# Antibody mutations at a helical surface of toxin ParE

The binder, an antibody Fv, covered a mostly helical surface of the bacterial toxin ParE, where leucines and isoleucines lie among lysines, asparagines and a glutamate. All structures and outcomes here were predicted by computation, not measured.

Target sequence: MFELVFSAKINKDILLSINYIKDMLKAARAAENHAAELKKQYNKLKENPLIRPLVRNKYLAAKGLRFIKVKNYILIYKVDEKAKKVFLYRFMYGRRDWLNILTNELSRE

Starting design: VH: EVQLVESGGGLVQPGGSLRLSCAASGFTLRYYFIHWVRQAPGKGLEWVASIASVLDVKYYADSVKGRFTISADTSKNTAYLQMNSLRAEDTAVYYCARLRLSPYINALDYWGQGTLVTVSS VL: DIQMTQSPSSLSASVGDRVTITCRASQSIDSDLAWYQQKPGKAPKLLIYSASSLQSGVPSRFSGSRSGTDFTLTISSLQPEDFATYYCQQTYDILILTFGQGTKVEIK

Folding the sequences together gives this model.
Amino acid sequence: MFELVFSAKINKDILLSINYIKDMLKAARAAENHAAELKKQYNKLKENPLIRPLVRNKYLAAKGLRFIKVKNYILIYKVDEKAKKVFLYRFMYGRRDWLNILTNELSRE
Amino acid sequence: EVQLVESGGGLVQPGGSLRLSCAASGFTLRYYFIHWVRQAPGKGLEWVASIASVLDVKYYADSVKGRFTISADTSKNTAYLQMNSLRAEDTAVYYCARLRLSPYINALDYWGQGTLVTVSS
Amino acid sequence: DIQMTQSPSSLSASVGDRVTITCRASQSIDSDLAWYQQKPGKAPKLLIYSASSLQSGVPSRFSGSRSGTDFTLTISSLQPEDFATYYCQQTYDILILTFGQGTKVEIK
Repeated sequence: MFELVFSAKINKDILLSINYIKDMLKAARAAENHAAELKKQYNKLKENPLIRPLVRNKYLAAKGLRFIKVKNYILIYKVDEKAKKVFLYRFMYGRRDWLNILTNELSRE
Repeated sequence: EVQLVESGGGLVQPGGSLRLSCAASGFTLRYYFIHWVRQAPGKGLEWVASIASVLDVKYYADSVKGRFTISADTSKNTAYLQMNSLRAEDTAVYYCARLRLSPYINALDYWGQGTLVTVSS
Repeated sequence: DIQMTQSPSSLSASVGDRVTITCRASQSIDSDLAWYQQKPGKAPKLLIYSASSLQSGVPSRFSGSRSGTDFTLTISSLQPEDFATYYCQQTYDILILTFGQGTKVEIK
């Protein structure tokens, strides 16, 4: 249904998360499960990207940003209903100050 | 020691096919982006295709979409580029390269020596 | 796509000269830029990553710098083994790789 569009930053975010789990936490099986769970979330977004909430920050919500939890990480995305595209923006560890990080990044663009 | 070795190049007629291999050693290929980059005689570097097996994702340059297929066999620690419907403009040395990615580093840190593909009547 | 405009396309220089090569990105890419050296018949070799960081084993006469979207590779005192072609490459977008067109450094 919807086409997924990956930002430059999110591909780095995702690969860094997998390599961190595999190499720094020495948990190769957990890294594989992390990758598999992320693939499952991609399929859900292709089917129904609008049922997930907008982010709670008013500035980011006004820009149409939504999120999904993937284990301990947050997948941030935006939907263009007209184009039938889901723009995958960032993938960050959920305990980081990702609202502040996103606000700063979007204010610079 | 990290090493990438390309093979499978050769002379082929227009419309023909070749399969290139990129054998990796010293690292587990599954967890890296592997890129194919080509260089036509006397020309610059041109990206062709990329694969990250752990992400199950593949990317192609517009010039090769629909004709080339990138793949990997992680049990053999090897990436492949299947090239179909070859044209004269595909004549080049084909390199495979590894992306090193950390919070502070991203670059193609290891390259193979390349394999020549010549598409000529 | 992120376009990389590299200049000059070629230059002639003598051993001992200071050589400067520039590369400009069509958009902000942070410091996500690499420099490669390629000798005839050989694969490219990584020189600089993250705009200014030297790859292990690369001589200290090589340096990189950034000013906004403008990036510079400098060879402080050119040596005989430095006659090669140099490429910049943005490392911001890892989906679509883009390279500068290259700079051939030739002996004068």

Numbering runs sequentially along each chain, not by an antibody scheme. Binder residues are marked heavy-chain or light-chain; all others belong to ParE.

## CDR-H2 and the third loops along the target's Asn11–Asn19 stretch

Round 1 made heavy-chain Y59N in CDR-H2, replacing a tyrosine hydrogen-bonded to Asn11. The variant was expected to be a stronger binder and became the best design so far, carrying the mutation forward. The asparagine had no lasting target contact, and heavy-chain Leu101 lost touch with Leu16, so the contacts did not explain the gain.

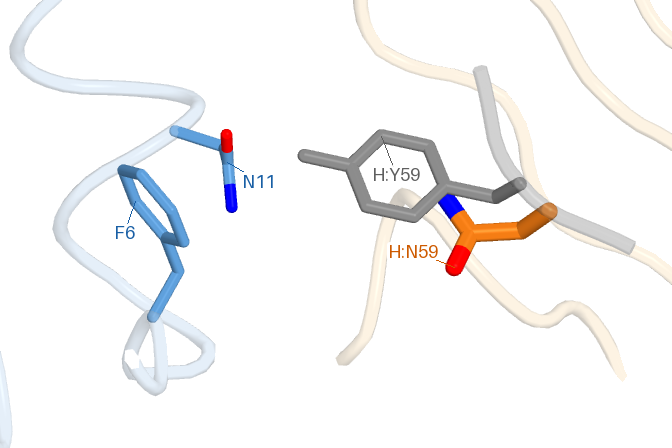
Heavy-chain Y59N near Phe6 and Asn11, with the old side chain gray, the new one orange and target residues blue. In every panel, a dashed line is a polar contact in that particular model; the discussion ignores those that don't recur across predictions.

Round 2 tried heavy-chain L101F in CDR-H3, where the leucine lay against Lys12. It scored below the best design so far and was dropped. The phenylalanine met Leu15, Leu16 and Asn19 instead, while light-chain Ile94 left Asn11. The ring's new contacts apparently did not repay those given up.

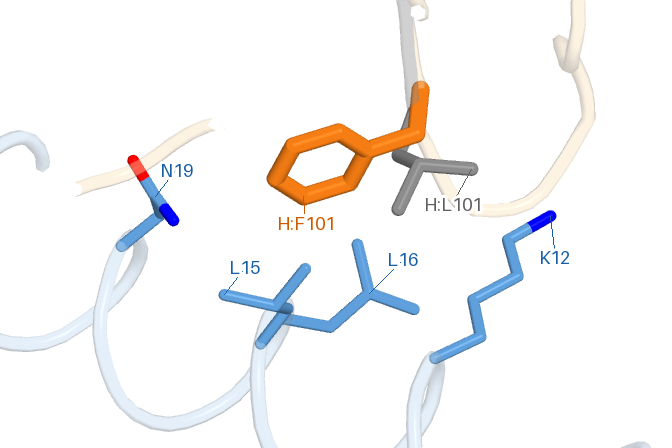
Heavy-chain L101F with Lys12, Leu15, Leu16 and Asn19.

Round 3 paired heavy-chain L101F with light-chain I94Y in CDR-L3. Both original residues touched Lys12, and the isoleucine also touched Asn11. The pair scored far below the best design so far. The phenylalanine rested only on Leu16, while the tyrosine contacted Ala8, Asn11 and Lys12 and hydrogen-bonded to the target backbone. Two added rings may have crowded this helix.

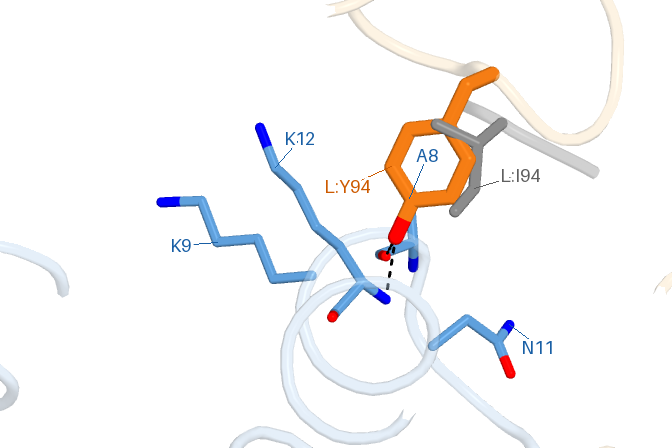
Light-chain I94Y with Ala8, Lys9, Asn11 and Lys12.

In round 4, light-chain T91R replaced a CDR-L3 threonine that had no persistent target contact. A weaker binder was predicted, so threonine stayed. The arginine only grazed Lys12, which lost its hydrogen bond to the backbone of heavy-chain Ser102, and contacts around Ile18 and Asn19 were rearranged. Positive charge near a lysine was plausibly unfavorable.

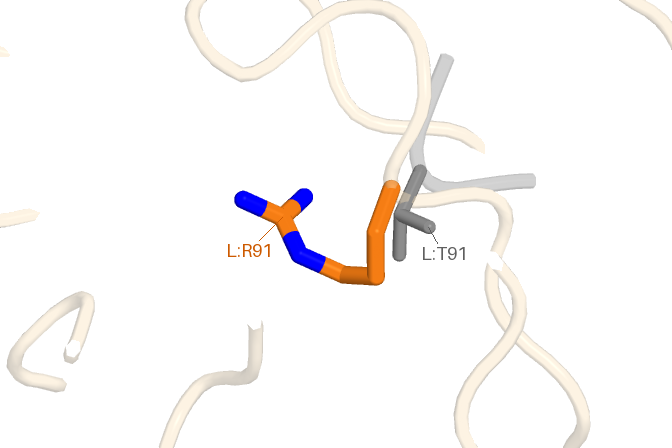
Light-chain T91R, with no target residue near enough to draw.

Round 5 introduced heavy-chain P103G at a CDR-H3 proline that brushed Lys12 and Leu16. This scored below the best design so far. Glycine kept only faint contact with Leu16. Lys12 exchanged hydrogen bonds with heavy-chain Ser102 and Asn106 for a salt bridge to light-chain Asp32. Glycine may have left the loop too flexible.

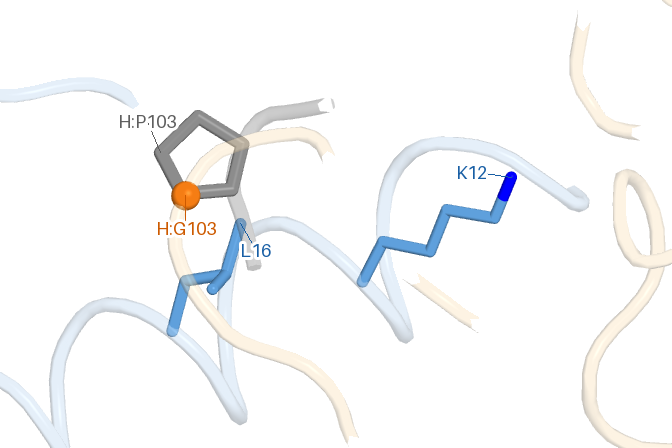
Heavy-chain P103G with Lys12 and Leu16.

Round 6 tested light-chain I94Y alone, replacing the isoleucine against Asn11 and Lys12. The result was expected to be a weaker binder and was discarded. Tyrosine kept Lys12 and hydrogen-bonded to the Ala8 backbone but lost Asn11, suggesting that the compact isoleucine fitted better even without a hydrogen bond.

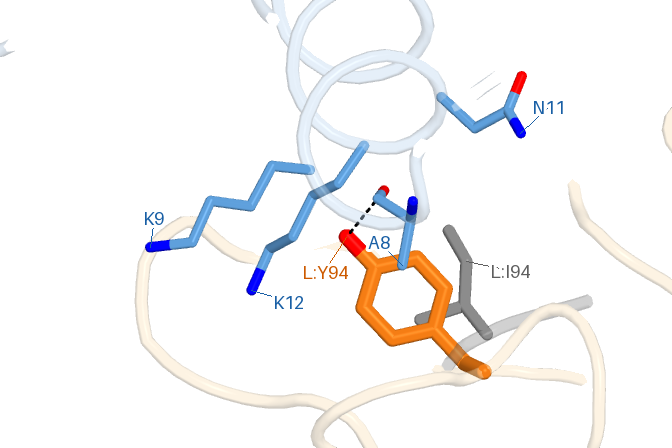
Light-chain I94Y beside Ala8, Lys9, Asn11 and Lys12.

## Charged residues of the heavy-chain loops

Round 7 made heavy-chain R30W in CDR-H1, where arginine formed a salt bridge with Glu32 but also sat near the positive Lys39. It scored below the best design so far. Tryptophan lay against Glu32, and heavy-chain Tyr31 lost its hydrogen bonds to Glu32 and Asn19. Losing these polar partners probably outweighed both relief from repulsion and new contacts elsewhere.

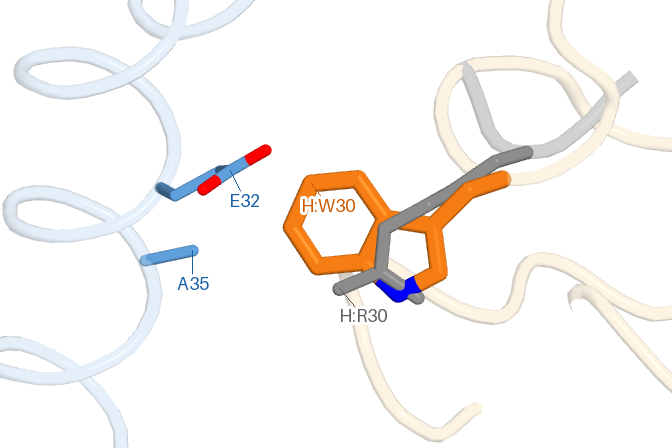
Heavy-chain R30W with Glu32 and Ala35.

Round 8 combined heavy-chain R100A and L101F in CDR-H3. The arginine had no stable target contact, and the leucine touched Lys12. A much weaker binder was predicted, and neither was kept. Alanine found no partner, while phenylalanine left Lys12 for Leu15 and Asn19. The drop exceeded that of L101F alone, so the arginine may have supported the loop, though R100A was never tested separately.

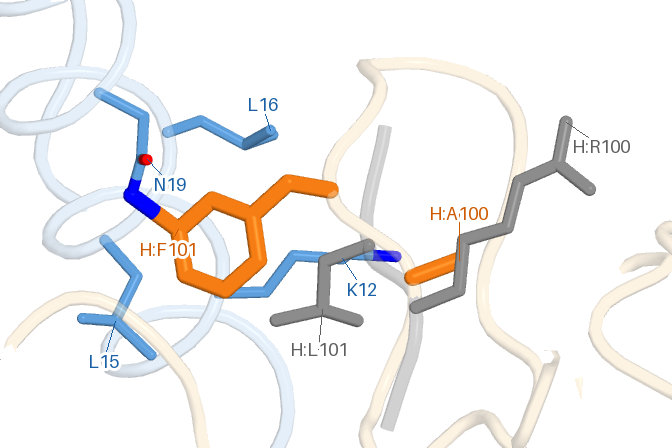
Heavy-chain R100A and L101F with Lys12, Leu15, Leu16 and Asn19.

In round 9, heavy-chain K58T changed a CDR-H2 lysine without a regular target partner. It scored about level with the best design so far and was not adopted. Threonine likewise stayed off the target, which probably explained the tolerance, although heavy-chain Tyr31 lost some contact with Glu32.

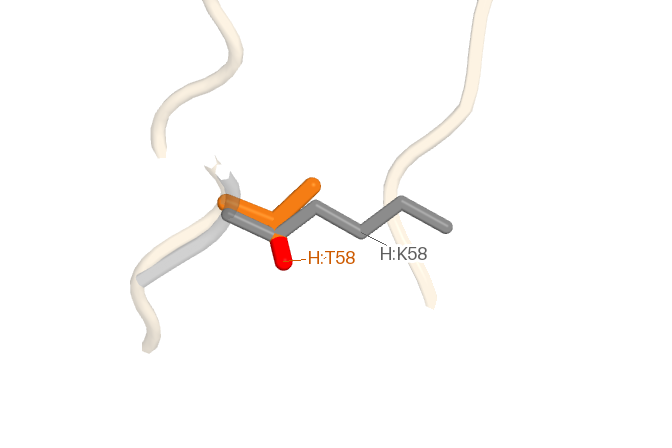
Heavy-chain K58T, with no target residue within drawing range.

## CDR-H2 and the third loops around the target's Ile18 and Lys12

Round 10 tried heavy-chain V54A in CDR-H2. The valine rested on Ile18, and its backbone hydrogen-bonded to Lys39. The variant scored far below the best design so far. Alanine only skimmed Ile18 and Ala35, and the hydrogen bond disappeared. A methyl group was probably too small to cover this hydrophobic patch and hold the loop against it.

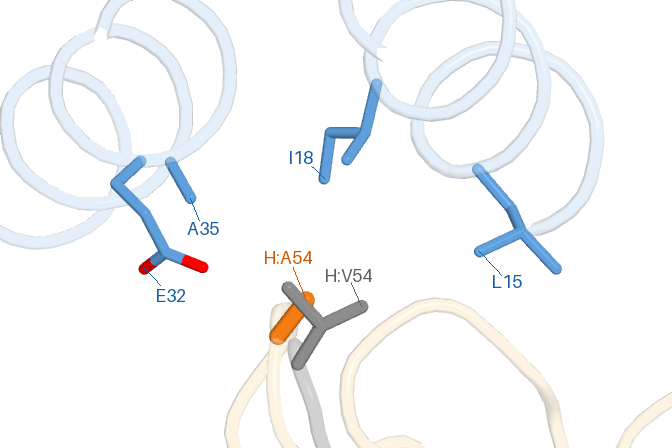
Heavy-chain V54A with Leu15, Ile18, Glu32 and Ala35.

Round 11 made heavy-chain P103N at the proline lightly touching Lys12 and Leu16. Predicted binding was essentially unchanged, and proline remained. Asparagine preserved both light contacts, so the ring seemed dispensable, and the earlier loss more likely reflected glycine's flexibility or missing side chain.

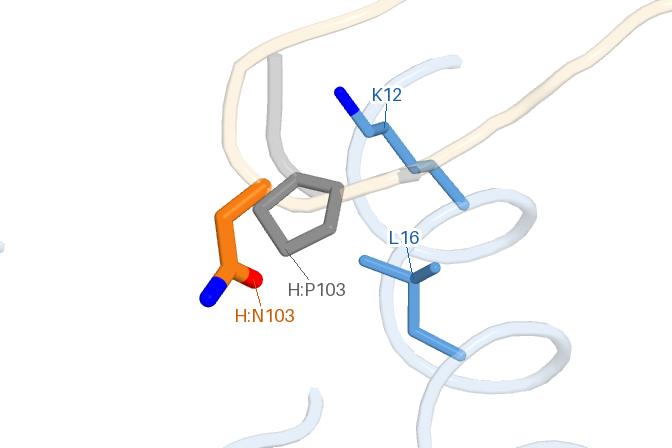
Heavy-chain P103N with Lys12 and Leu16.

Round 12 joined heavy-chain S102G in CDR-H3 with light-chain T91R. The serine's backbone hydrogen-bonded to Lys12, while the threonine had no consistent contact. Together they scored far below the best design so far. Glycine kept the bond and arginine stayed unengaged. Lys12 switched a hydrogen bond from heavy-chain Asn106 to the heavy-chain Pro103 backbone, and contacts with Leu15 and Glu32 were lost. A looser loop may have compounded the arginine's cost.

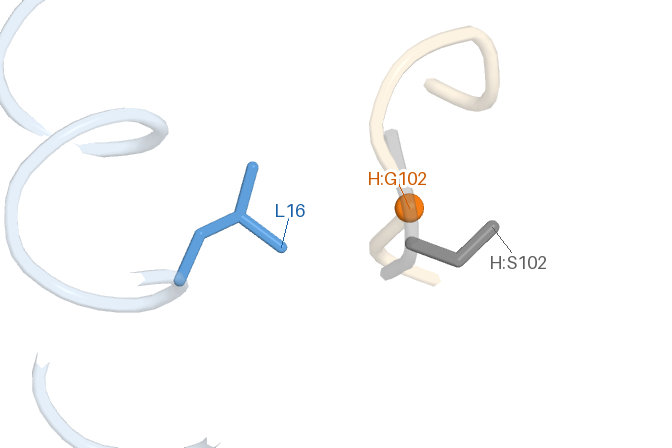
Heavy-chain S102G with Leu16.

Round 13 isolated heavy-chain S102G, again replacing the serine bonded to Lys12. It scored on a par with the best design so far, which was retained. The bond survived, presumably because it needed only backbone. The previous round's large loss therefore appeared to depend on the arginine being present.

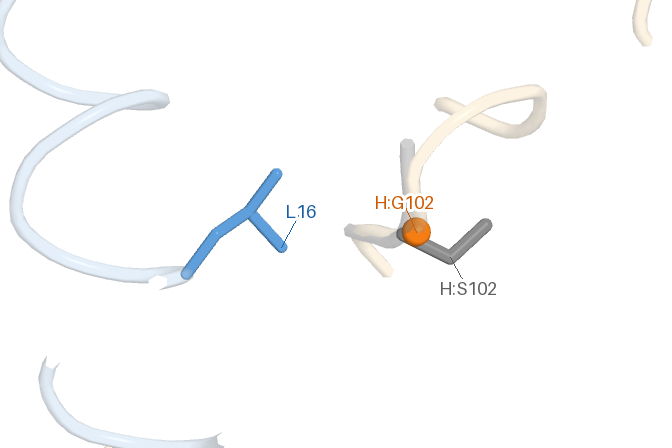
Heavy-chain S102G near Leu16.

Round 14 combined heavy-chain K58T, at the unengaged lysine, with light-chain I94Y, at the isoleucine touching Asn11 and Lys12. The design was expected to be a weaker binder and was set aside. Threonine made no lasting contact, and tyrosine hydrogen-bonded to the backbones of Ala8 and Lys12 but lost Asn11. The single mutations pointed to tyrosine as the likely cause.

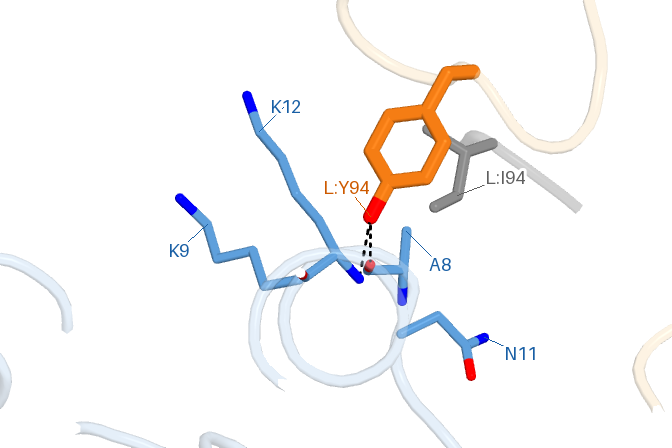
Light-chain I94Y among Ala8, Lys9, Asn11 and Lys12.

Round 15 paired heavy-chain V54I with light-chain L95G in CDR-L3. The valine contacted Ile18 and bonded to Lys39 through its backbone, and the leucine touched Asn11. The pair scored above the best design so far, and both were kept. Isoleucine preserved the valine's contacts and reached Ala35. Glycine left Asn11, which heavy-chain Phe33 now touched. Heavy-chain Leu101 regained Leu16, and Lys12 traded its CDR-H3 hydrogen bonds for a salt bridge to light-chain Asp32. Fuller hydrophobic coverage may have helped, but neither mutation was tested alone.

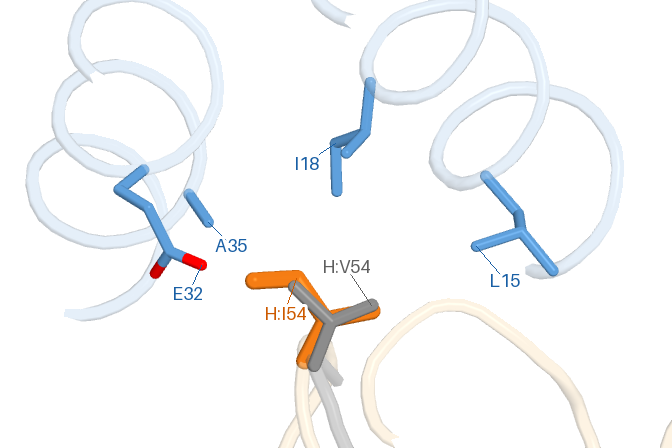
Heavy-chain V54I with Leu15, Ile18, Glu32 and Ala35.

## The whole interface

The overall best design came from round 15 and carried heavy-chain Y59N and V54I with light-chain L95G. It was expected to be a much stronger binder than the start, with moderate confidence in its modelled interface.

Final design: VH: EVQLVESGGGLVQPGGSLRLSCAASGFTLRYYFIHWVRQAPGKGLEWVASIASILDVKNYADSVKGRFTISADTSKNTAYLQMNSLRAEDTAVYYCARLRLSPYINALDYWGQGTLVTVSS VL: DIQMTQSPSSLSASVGDRVTITCRASQSIDSDLAWYQQKPGKAPKLLIYSASSLQSGVPSRFSGSRSGTDFTLTISSLQPEDFATYYCQQTYDIGILTFGQGTKVEIK

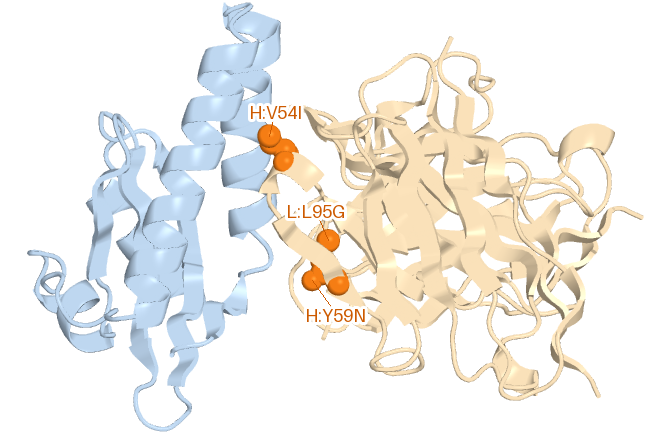
The final complex, with the target pale blue, the binder pale orange and side chains that differ from the start as orange spheres.

The predictions favored branched aliphatic side chains against this surface: heavy-chain Ile54 on Ile18 and Ala35, heavy-chain Leu101 on Lys12, Leu15 and Leu16, and light-chain Ile94 on Asn11 and Lys12. They also favored asparagine over tyrosine at heavy-chain position 59, and accepted light-chain Gly95 alongside heavy-chain Ile54.

Opposite charges surrounded these contacts, with heavy-chain Arg30 facing Glu32, heavy-chain Asp56 facing Lys39 and light-chain Asp32 facing Lys12. Only the arginine was tested by mutation, and the Lys12 bridge also appeared in lower-scoring designs.

The predictions disfavored the aromatic replacements tried at heavy-chain positions 30 and 101 and light-chain position 94, even when they added contacts. They also argued against alanine at heavy-chain position 54, glycine at heavy-chain position 103 and arginine at light-chain position 91.